Designing a minibinder against a DUF1878 family protein

The target is a DUF1878 family protein from Bacillaceae, possibly a single domain of it. The site lies in its C-terminal half, where helices and loops present a nonpolar patch bordered by charged residues.

Target sequence: MSELNNLTLFQLQLLTKIIDINKYPFTKLVIEHQLTQEEYNELFSTLEQLNGEYQEQIEEGLLDYSSHLVRFVGSLSDKLEPTETVYALHQEGFYPDLLSEFIKIIKKDGL

Starting design, 64 residues: SKSERIIRIMKKFRFLLKLIERILKDLEDSGGNSEEKEYYRKIAIEELINVIAWFKEELKKLIN

A model of the two together, with the target as the first chain:
């Protein structure tokens, strides 16, 4: 296992030399805070569910998505800071309309 | 470290409390009927209860 881990670390070091990680701010957070695959999958599962609800509710004229933000932050791994994570996800291009609504709330409430 | 984890947990708790407080303030300031307001107030309080339970469980993990 340690020899496989050393080879994997070397390959990752090589990849970081050719990838501009600053173009991927959420992926950078995942790596820096050692988010597990399970935590990563759960985060996107929650966002997918919330985005599906957002698309239905915007057609019905709902204007306040604070409850969706409560649910997202409530499910978020405590390894990740909520405000930083929302901005990073939006900057990387995930669910842009939903995360724009979250950013409006964060700015309005000083979060 | 445990101190860094405590700080992260406290920041998440504060984030959620602030959001729920604003939801409740907006609800009380709205012009809806009292039965509709009571329904949504109950939902917001249930969310608050869940946040408190989560925070309690996280604190228990830190001392055990």
């Amino acid at each position: 296992m340690s020899e496989l881990n050393n080879l994997t670390l070397f390959q990752l070091q090589l990849l970081t030399k050719i990838i501009d990680i600053n173009k991927y701010p959420f992926t950078k957070l995942v790596i820096e805070h050692q988010l597990t695959q399970e935590e990563y999958n759960e985060l996107f599962s929650t966002l997918e569910q919330l985005n599906g609800e957002y698309q239905e509710q915007i057609e019905e004229g709902l204007l306040d998505y604070s409850s969706h933000l409560v649910r997202f932050v409530g499910s978020l791994s405590d390894k990740l800071e909520p405000t930083e994570t929302v901005y990073a996800l939006h900057q990387e291009g995930f669910y842009p309309d939903l995360l724009s609504e979250f950013i409006k709330i964060i700015k309005k409430d000083g979060l | 470290s445990k101190s860094e984890r405590i700080i992260r947990i406290m920041k998440k708790f504060r984030f959620l409390l602030k959001l729920i407080e604003r939801i409740l303030k907006d609800l009380e300031d709205s012009g809806g009927n009292s039965e509709e307001k009571e329904y949504y107030r109950k939902i917001a309080i249930e969310e608050l209860i869940n946040v408190i339970a989560w925070f309690k469980e996280e604190l228990k993990k830190l001392i055990n």

The binder meets the site mainly through its first helix. All structures and binding outcomes here are computed, not measured. Replacements are always in the binder, and each mutant is built on and compared with the best design so far, initially the starting design.

Phe15→Tyr/Glu47→Thr alters a ring lying against the target's Leu69, Val73, Pro82, Ile106 and Leu111, and an acid that only grazes its Val70. The mutant ranks far lower. No reliable binding arrangement emerges, so any cost of putting a hydroxyl in that nonpolar pocket is conjecture.

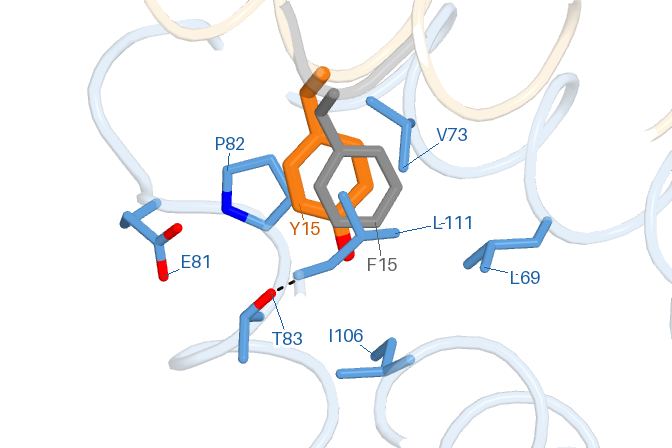
Phe15→Tyr near Leu69, Val73 and Pro82, with the old side chain gray, the new one orange and target residues blue. The close-ups each come from a single predicted structure, whose polar contacts are dashed; some don't hold up in repeat predictions, and the text doesn't count them.

In Lys12→Met/Arg22→Tyr, the lysine hydrogen-bonds to the target backbone at Val73, Gly74 and Leu76, while the arginine pairs with target Asp64 and Asp109 and bonds to Ser66. Predicted binding is much worse, and the placement is uncertain. Losing both positive charges plausibly removes polar anchors.

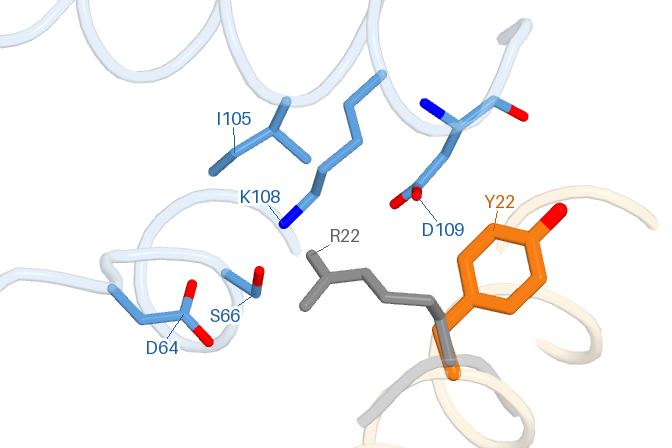
Arg22→Tyr laid onto the earlier design's pose, near target Asp64, Ser66 and Asp109.

Lys12→Phe/Leu16→Phe replaces that same lysine and a leucine resting on target Val70 and Val73. This mutant ranks much lower, with no dependable model of the complex. Phenylalanine cannot supply the lysine's hydrogen bonds, and two rings may crowd the target helix.

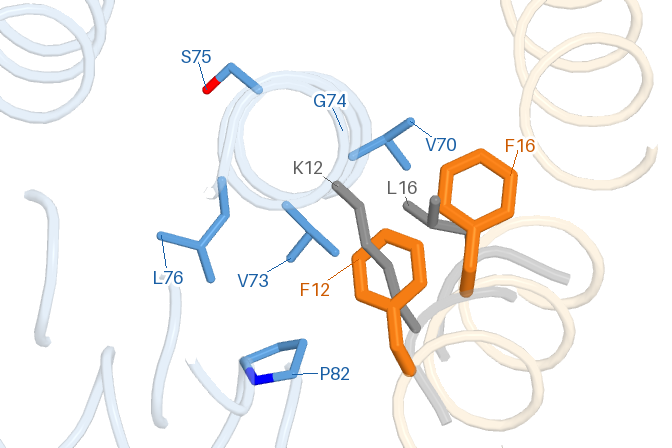
Lys12→Phe/Leu16→Phe beside target Val70, Val73 and Gly74.

Phe15→Tyr/Leu16→Arg changes two neighbors that share the target's Val73. The mutant is predicted to bind more weakly. Its contacts cannot be read with confidence, though a charge probably suits the valine surface poorly.

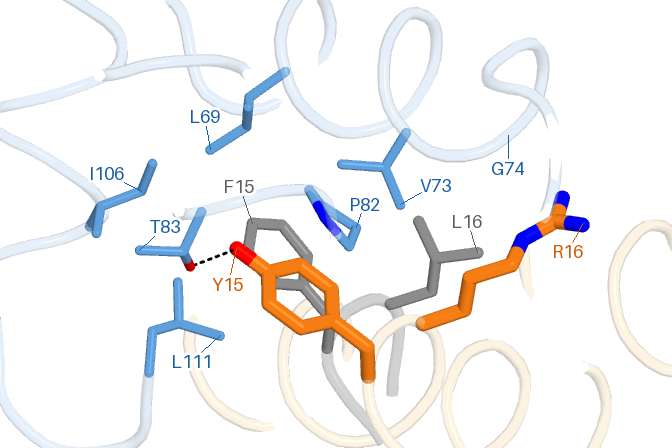
Phe15→Tyr/Leu16→Arg with target Leu69, Val73 and Gly74.

Arg8→Ala/Phe15→Tyr involves the pocket ring and an arginine that bonds to the backbone of target Asp78 and leans on Lys79. It ranks far lower and finds no convincing position. Alanine is presumably too short to reach that loop, but its effect cannot be separated from the tyrosine's.

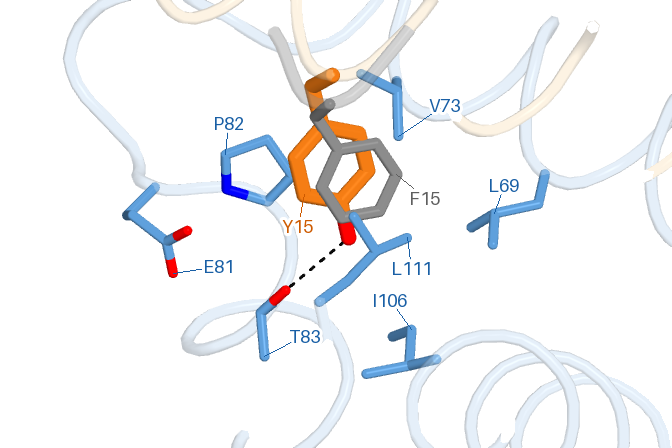
Phe15→Tyr among target Val73, Pro82 and Ile106.

With Arg5→Lys/Leu16→Tyr, the old residues are a salt-bridge partner of target Asp78 and the leucine over Val70 and Val73. Binding is predicted to be far weaker, and the docking is unresolved. Since lysine keeps the charge, the bulky tyrosine is the likelier, unproven, cause.

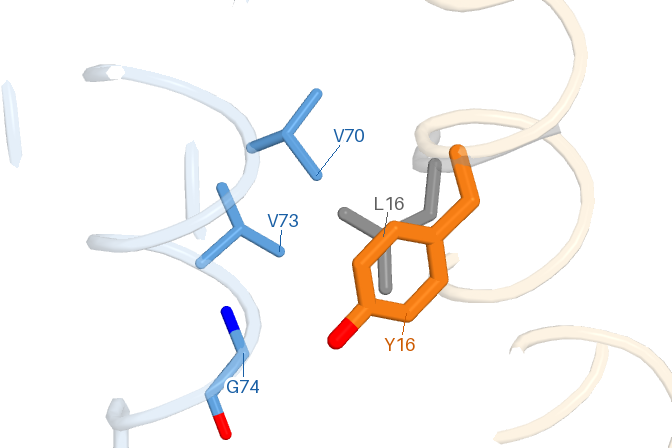
Leu16→Tyr next to target Val70, Val73 and Gly74.

Lys12→Arg/Phe15→Tyr changes the lysine bound to the target's backbone and the ring in its pocket. The mutant ranks lower. Arg12 bonds to the backbone of target Val73, Leu76, Ser77 and Leu80, and Tyr15 bonds to Thr83 but leaves Leu69 and Ile106. Binder Arg22 also loses target Asp64. In this design, the new hydrogen bonds apparently do not repay those losses.

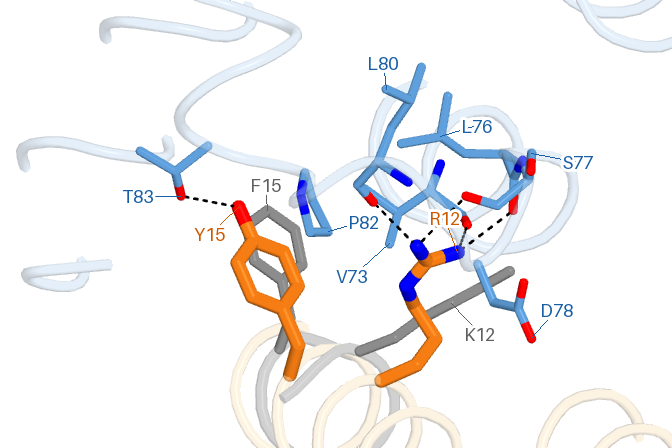
Lys12→Arg/Phe15→Tyr with target Val73, Leu76, Ser77 and Thr83.

Phe15→Met/Leu19→Phe replaces the pocket ring and a leucine touching target Leu69 and Val70. The result ranks much lower, without a trustworthy binding mode. Both replacements are nonpolar, which suggests that shape matters as well as hydrophobicity.

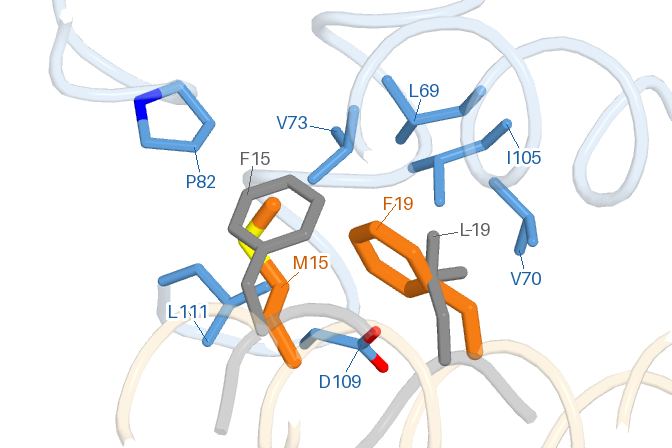
Phe15→Met/Leu19→Phe near target Leu69, Val70 and Leu111.

In Arg22→Tyr/Ile23→Tyr, the arginine bridges target Asp64 and Asp109, and the isoleucine touches Ser66. The mutant is predicted to bind worse. Tyr22 merely rests on Asp109 and Tyr23 on Ser66, while binder Phe15 slips off target Leu69. A neutral ring seems a poor substitute for a charge at this acidic edge.

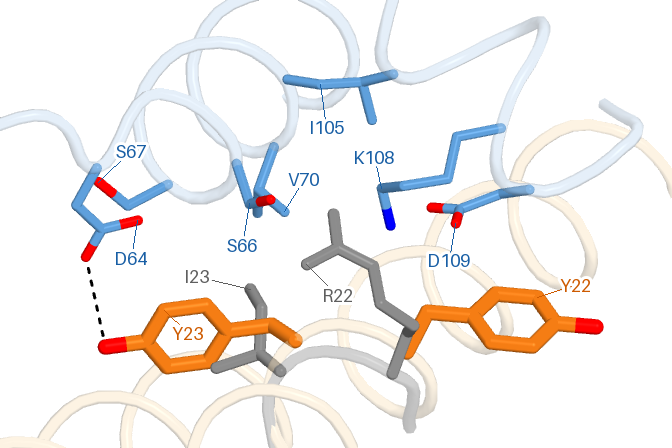
Arg22→Tyr/Ile23→Tyr beside target Asp64, Ser66 and Asp109.

Leu19→Met/Arg22→Val alters the leucine on target Leu69 and Val70 along with the same bridging arginine. It ranks far lower, and its orientation is in doubt. Valine cannot form salt bridges, which may account for the drop; methionine's share is unknown.

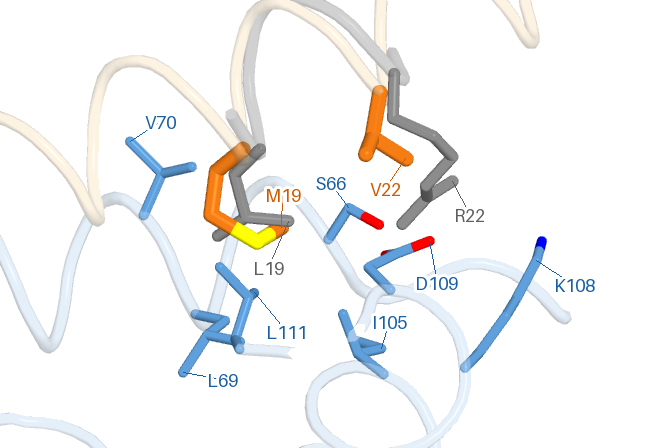
Leu19→Met/Arg22→Val with target Leu69, Val70 and Asp109.

Leu16→Met/Leu19→Ile changes two leucines that together cover target Leu69, Val70 and Val73. The mutant is predicted to bind more tightly. Met16 keeps both valines, and Ile19 adds target Ser66, Ile105 and Leu111 to its contacts. Binder Trp54 takes up a backbone bond to target Gly74 as Lys12 loses one. Fuller nonpolar packing is a likely reason, though neither replacement is tested alone. Both are carried forward.

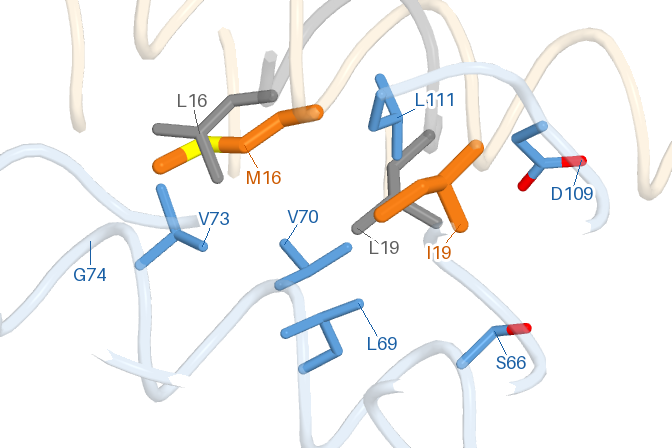
Leu16→Met/Leu19→Ile against target Ser66, Leu69, Val70 and Val73.

Phe15→Tyr/Arg22→Gln targets the pocket ring and the arginine, which now bonds to target Ser66 and pairs with Asp109. This one ranks lower. Tyr15 again trades Leu69 and Ile106 for a bond to Thr83, Gln22 only touches Asp109, and binder Ile19 loses target Ile105. The missing salt bridge and thinner packing may both contribute.

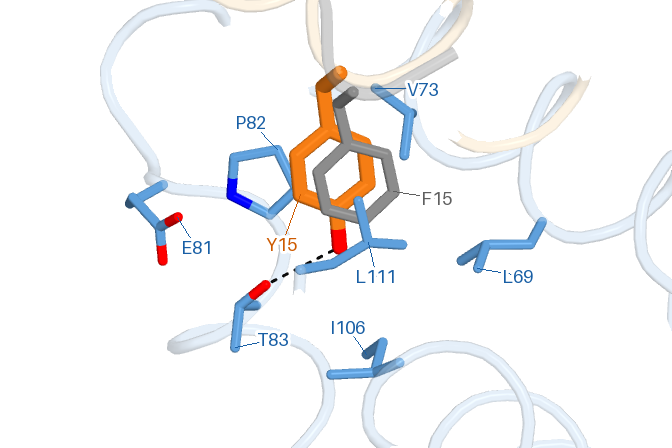
Phe15→Tyr near target Leu69, Thr83 and Ile106.

Arg8→Tyr/Lys12→Phe replaces two donors to the target backbone, the first at Asp78 and the second at Val73 and Leu76. Predicted binding is much weaker, with no credible placement. Rings probably fit poorly along this loop, and phenylalanine leaves its carbonyls without a donor.

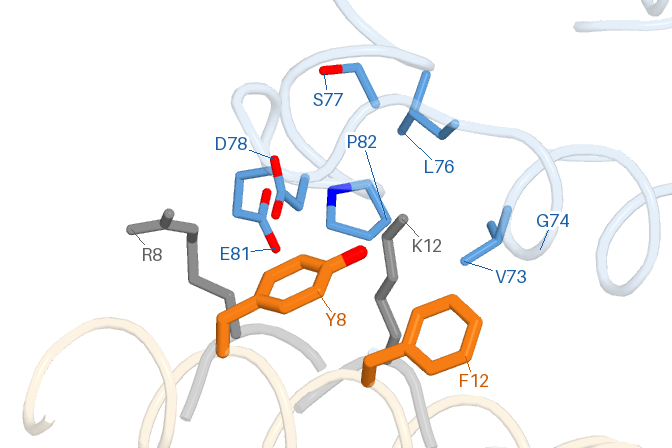
Arg8→Tyr/Lys12→Phe alongside target Val73, Leu76 and Asp78.

Arg8→Met/Lys18→Met changes the arginine at target Asp78 and a lysine that bonds to the backbone of target Gly110 and touches Leu111. The mutant ranks higher. Met8 lies along Asp78, Leu80 and Glu81, while Met18 keeps only Leu111. Broader packing at position 8 may outweigh the two lost hydrogen bonds. The pair joins the best design so far.

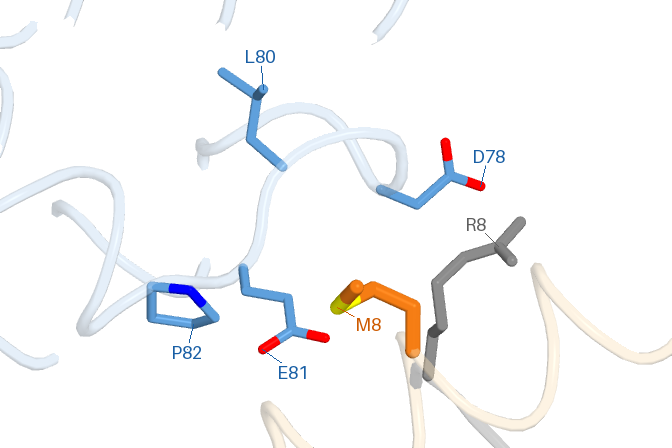
Arg8→Met beside target Asp78, Leu80 and Glu81.

In Phe15→Gln/Arg22→Glu, the old residues fill the target's pocket and pair with its Asp109. The mutant ranks far lower, and the complex is too uncertain to interpret. Chemistry suggests two penalties: an amide among nonpolar residues, and an acid facing an acid.

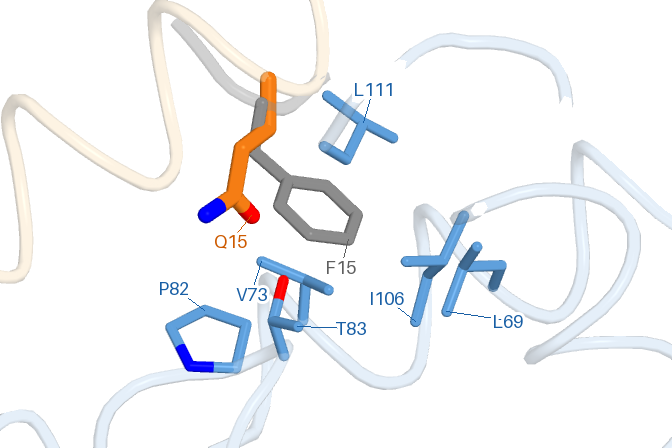
Phe15→Gln laid onto the earlier design's pose, among target Leu69, Val73 and Ile106.

Met18→Leu/Ile19→Asn alters the methionine on target Leu111 and the isoleucine spanning Ser66, Leu69, Val70, Ile105 and Leu111. It is predicted to bind much worse and has no clear docking position. Polar asparagine in that largely nonpolar groove is the more plausible cause.

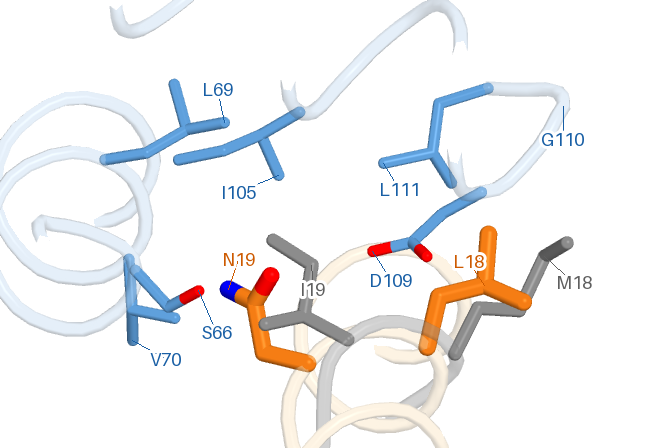
Met18→Leu/Ile19→Asn laid onto the earlier design's pose, near target Leu69, Ile105 and Leu111.

Met18→Arg/Glu47→Asp replaces that methionine and a second-helix glutamate that only brushes target Ser67 and Val70. The mutant is predicted to bind better. Arg18 keeps Leu111, lies against Asp109 and bonds to its backbone, while the shorter Asp47 hydrogen-bonds to Ser67. Either new polar link could explain the gain, and both replacements are kept.

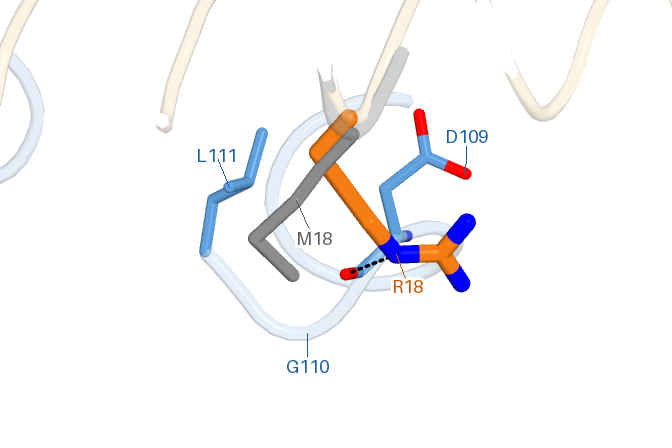
Met18→Arg with target Asp109, Gly110 and Leu111.

Met8→Ala/Lys12→Arg changes the methionine along target Asp78, Leu80 and Glu81, and the lysine, which now pairs with Asp78 besides bonding to the target backbone. It ranks lower. Ala8 makes no lasting contact, and Arg12 bonds to the backbone of Leu76, Ser77 and Leu80 but loses the salt bridge. Reduced packing on the loop is a likely cost.

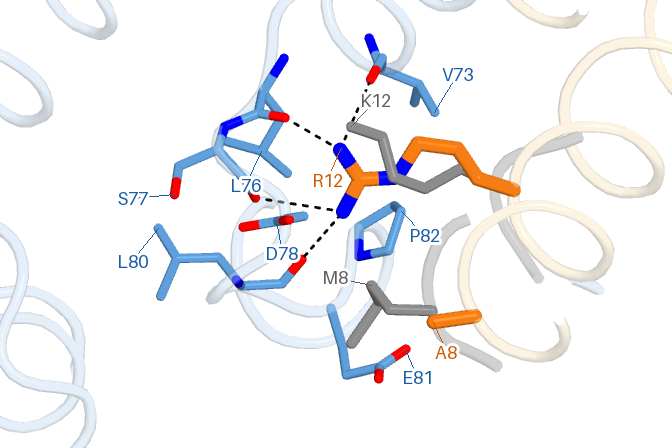
Met8→Ala/Lys12→Arg near target Leu76, Asp78 and Leu80.

Lys12→Arg/Phe15→Tyr returns in this newer background, replacing the lysine at the target's loop and the ring in its pocket. It ranks about the same and is not adopted. Arg12 bonds to the loop backbone, and Tyr15 again gains target Thr83 while leaving Leu69 and Ile106. Binder Asp26 pairs with target Lys108 and Tyr40 reaches Leu62, but Met8 loses Leu80 and Glu81. Gains and losses seem to cancel, so this pair's cost appears to depend on its surroundings.

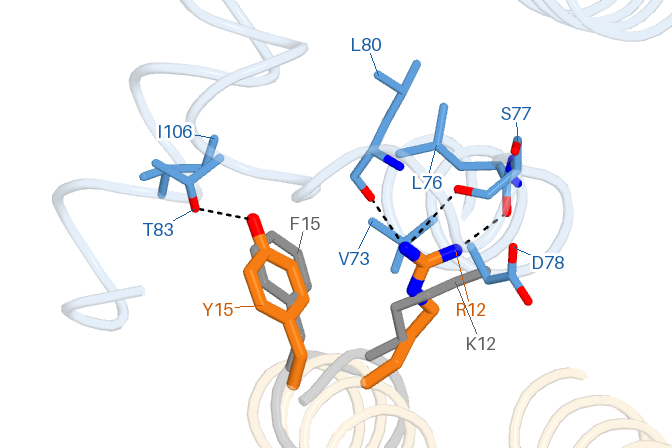
Lys12→Arg/Phe15→Tyr with target Leu76, Ser77, Leu80 and Thr83.

The best design overall carries Arg8→Met/Leu16→Met/Lys18→Arg/Leu19→Ile/Glu47→Asp. It ranks far higher than the starting design, and its interface is modelled with confidence.

Final sequence: SKSERIIMIMKKFRFMLRIIERILKDLEDSGGNSEEKEYYRKIAIEDLINVIAWFKEELKKLIN

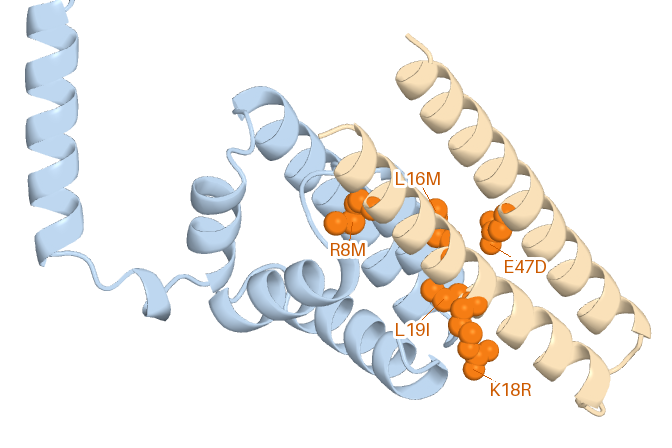
The final complex, with the target pale blue, the binder pale orange and side chains that differ from the start as orange spheres.

The predictions favor a nonpolar center on the binder's first helix: Phe15 in the pocket of target Leu69, Val73, Pro82, Ile106 and Leu111, flexible Met16 over Val70 and Val73, and branched Ile19 reaching Ile105. Around it they favor long, positive hydrogen-bond donors, with Lys12 at the target backbone and Asp78, and Arg18 and Arg22 at Asp109. Binder Met8 covers the target loop, Arg5 pairs with target Asp78, and the second helix bonds to target Ser67 through Asp47 and to Gly74 through Trp54.

Since replacements come in pairs, individual effects remain inferences. The predictions argue against alanine at binder position 8, loss of the positive charge at 12 or 22, rings at 16 or 19, and strongly polar side chains at 15, 16 or 19. Tyrosine at 15 appears tolerable in one setting, but never features in a higher-ranking design.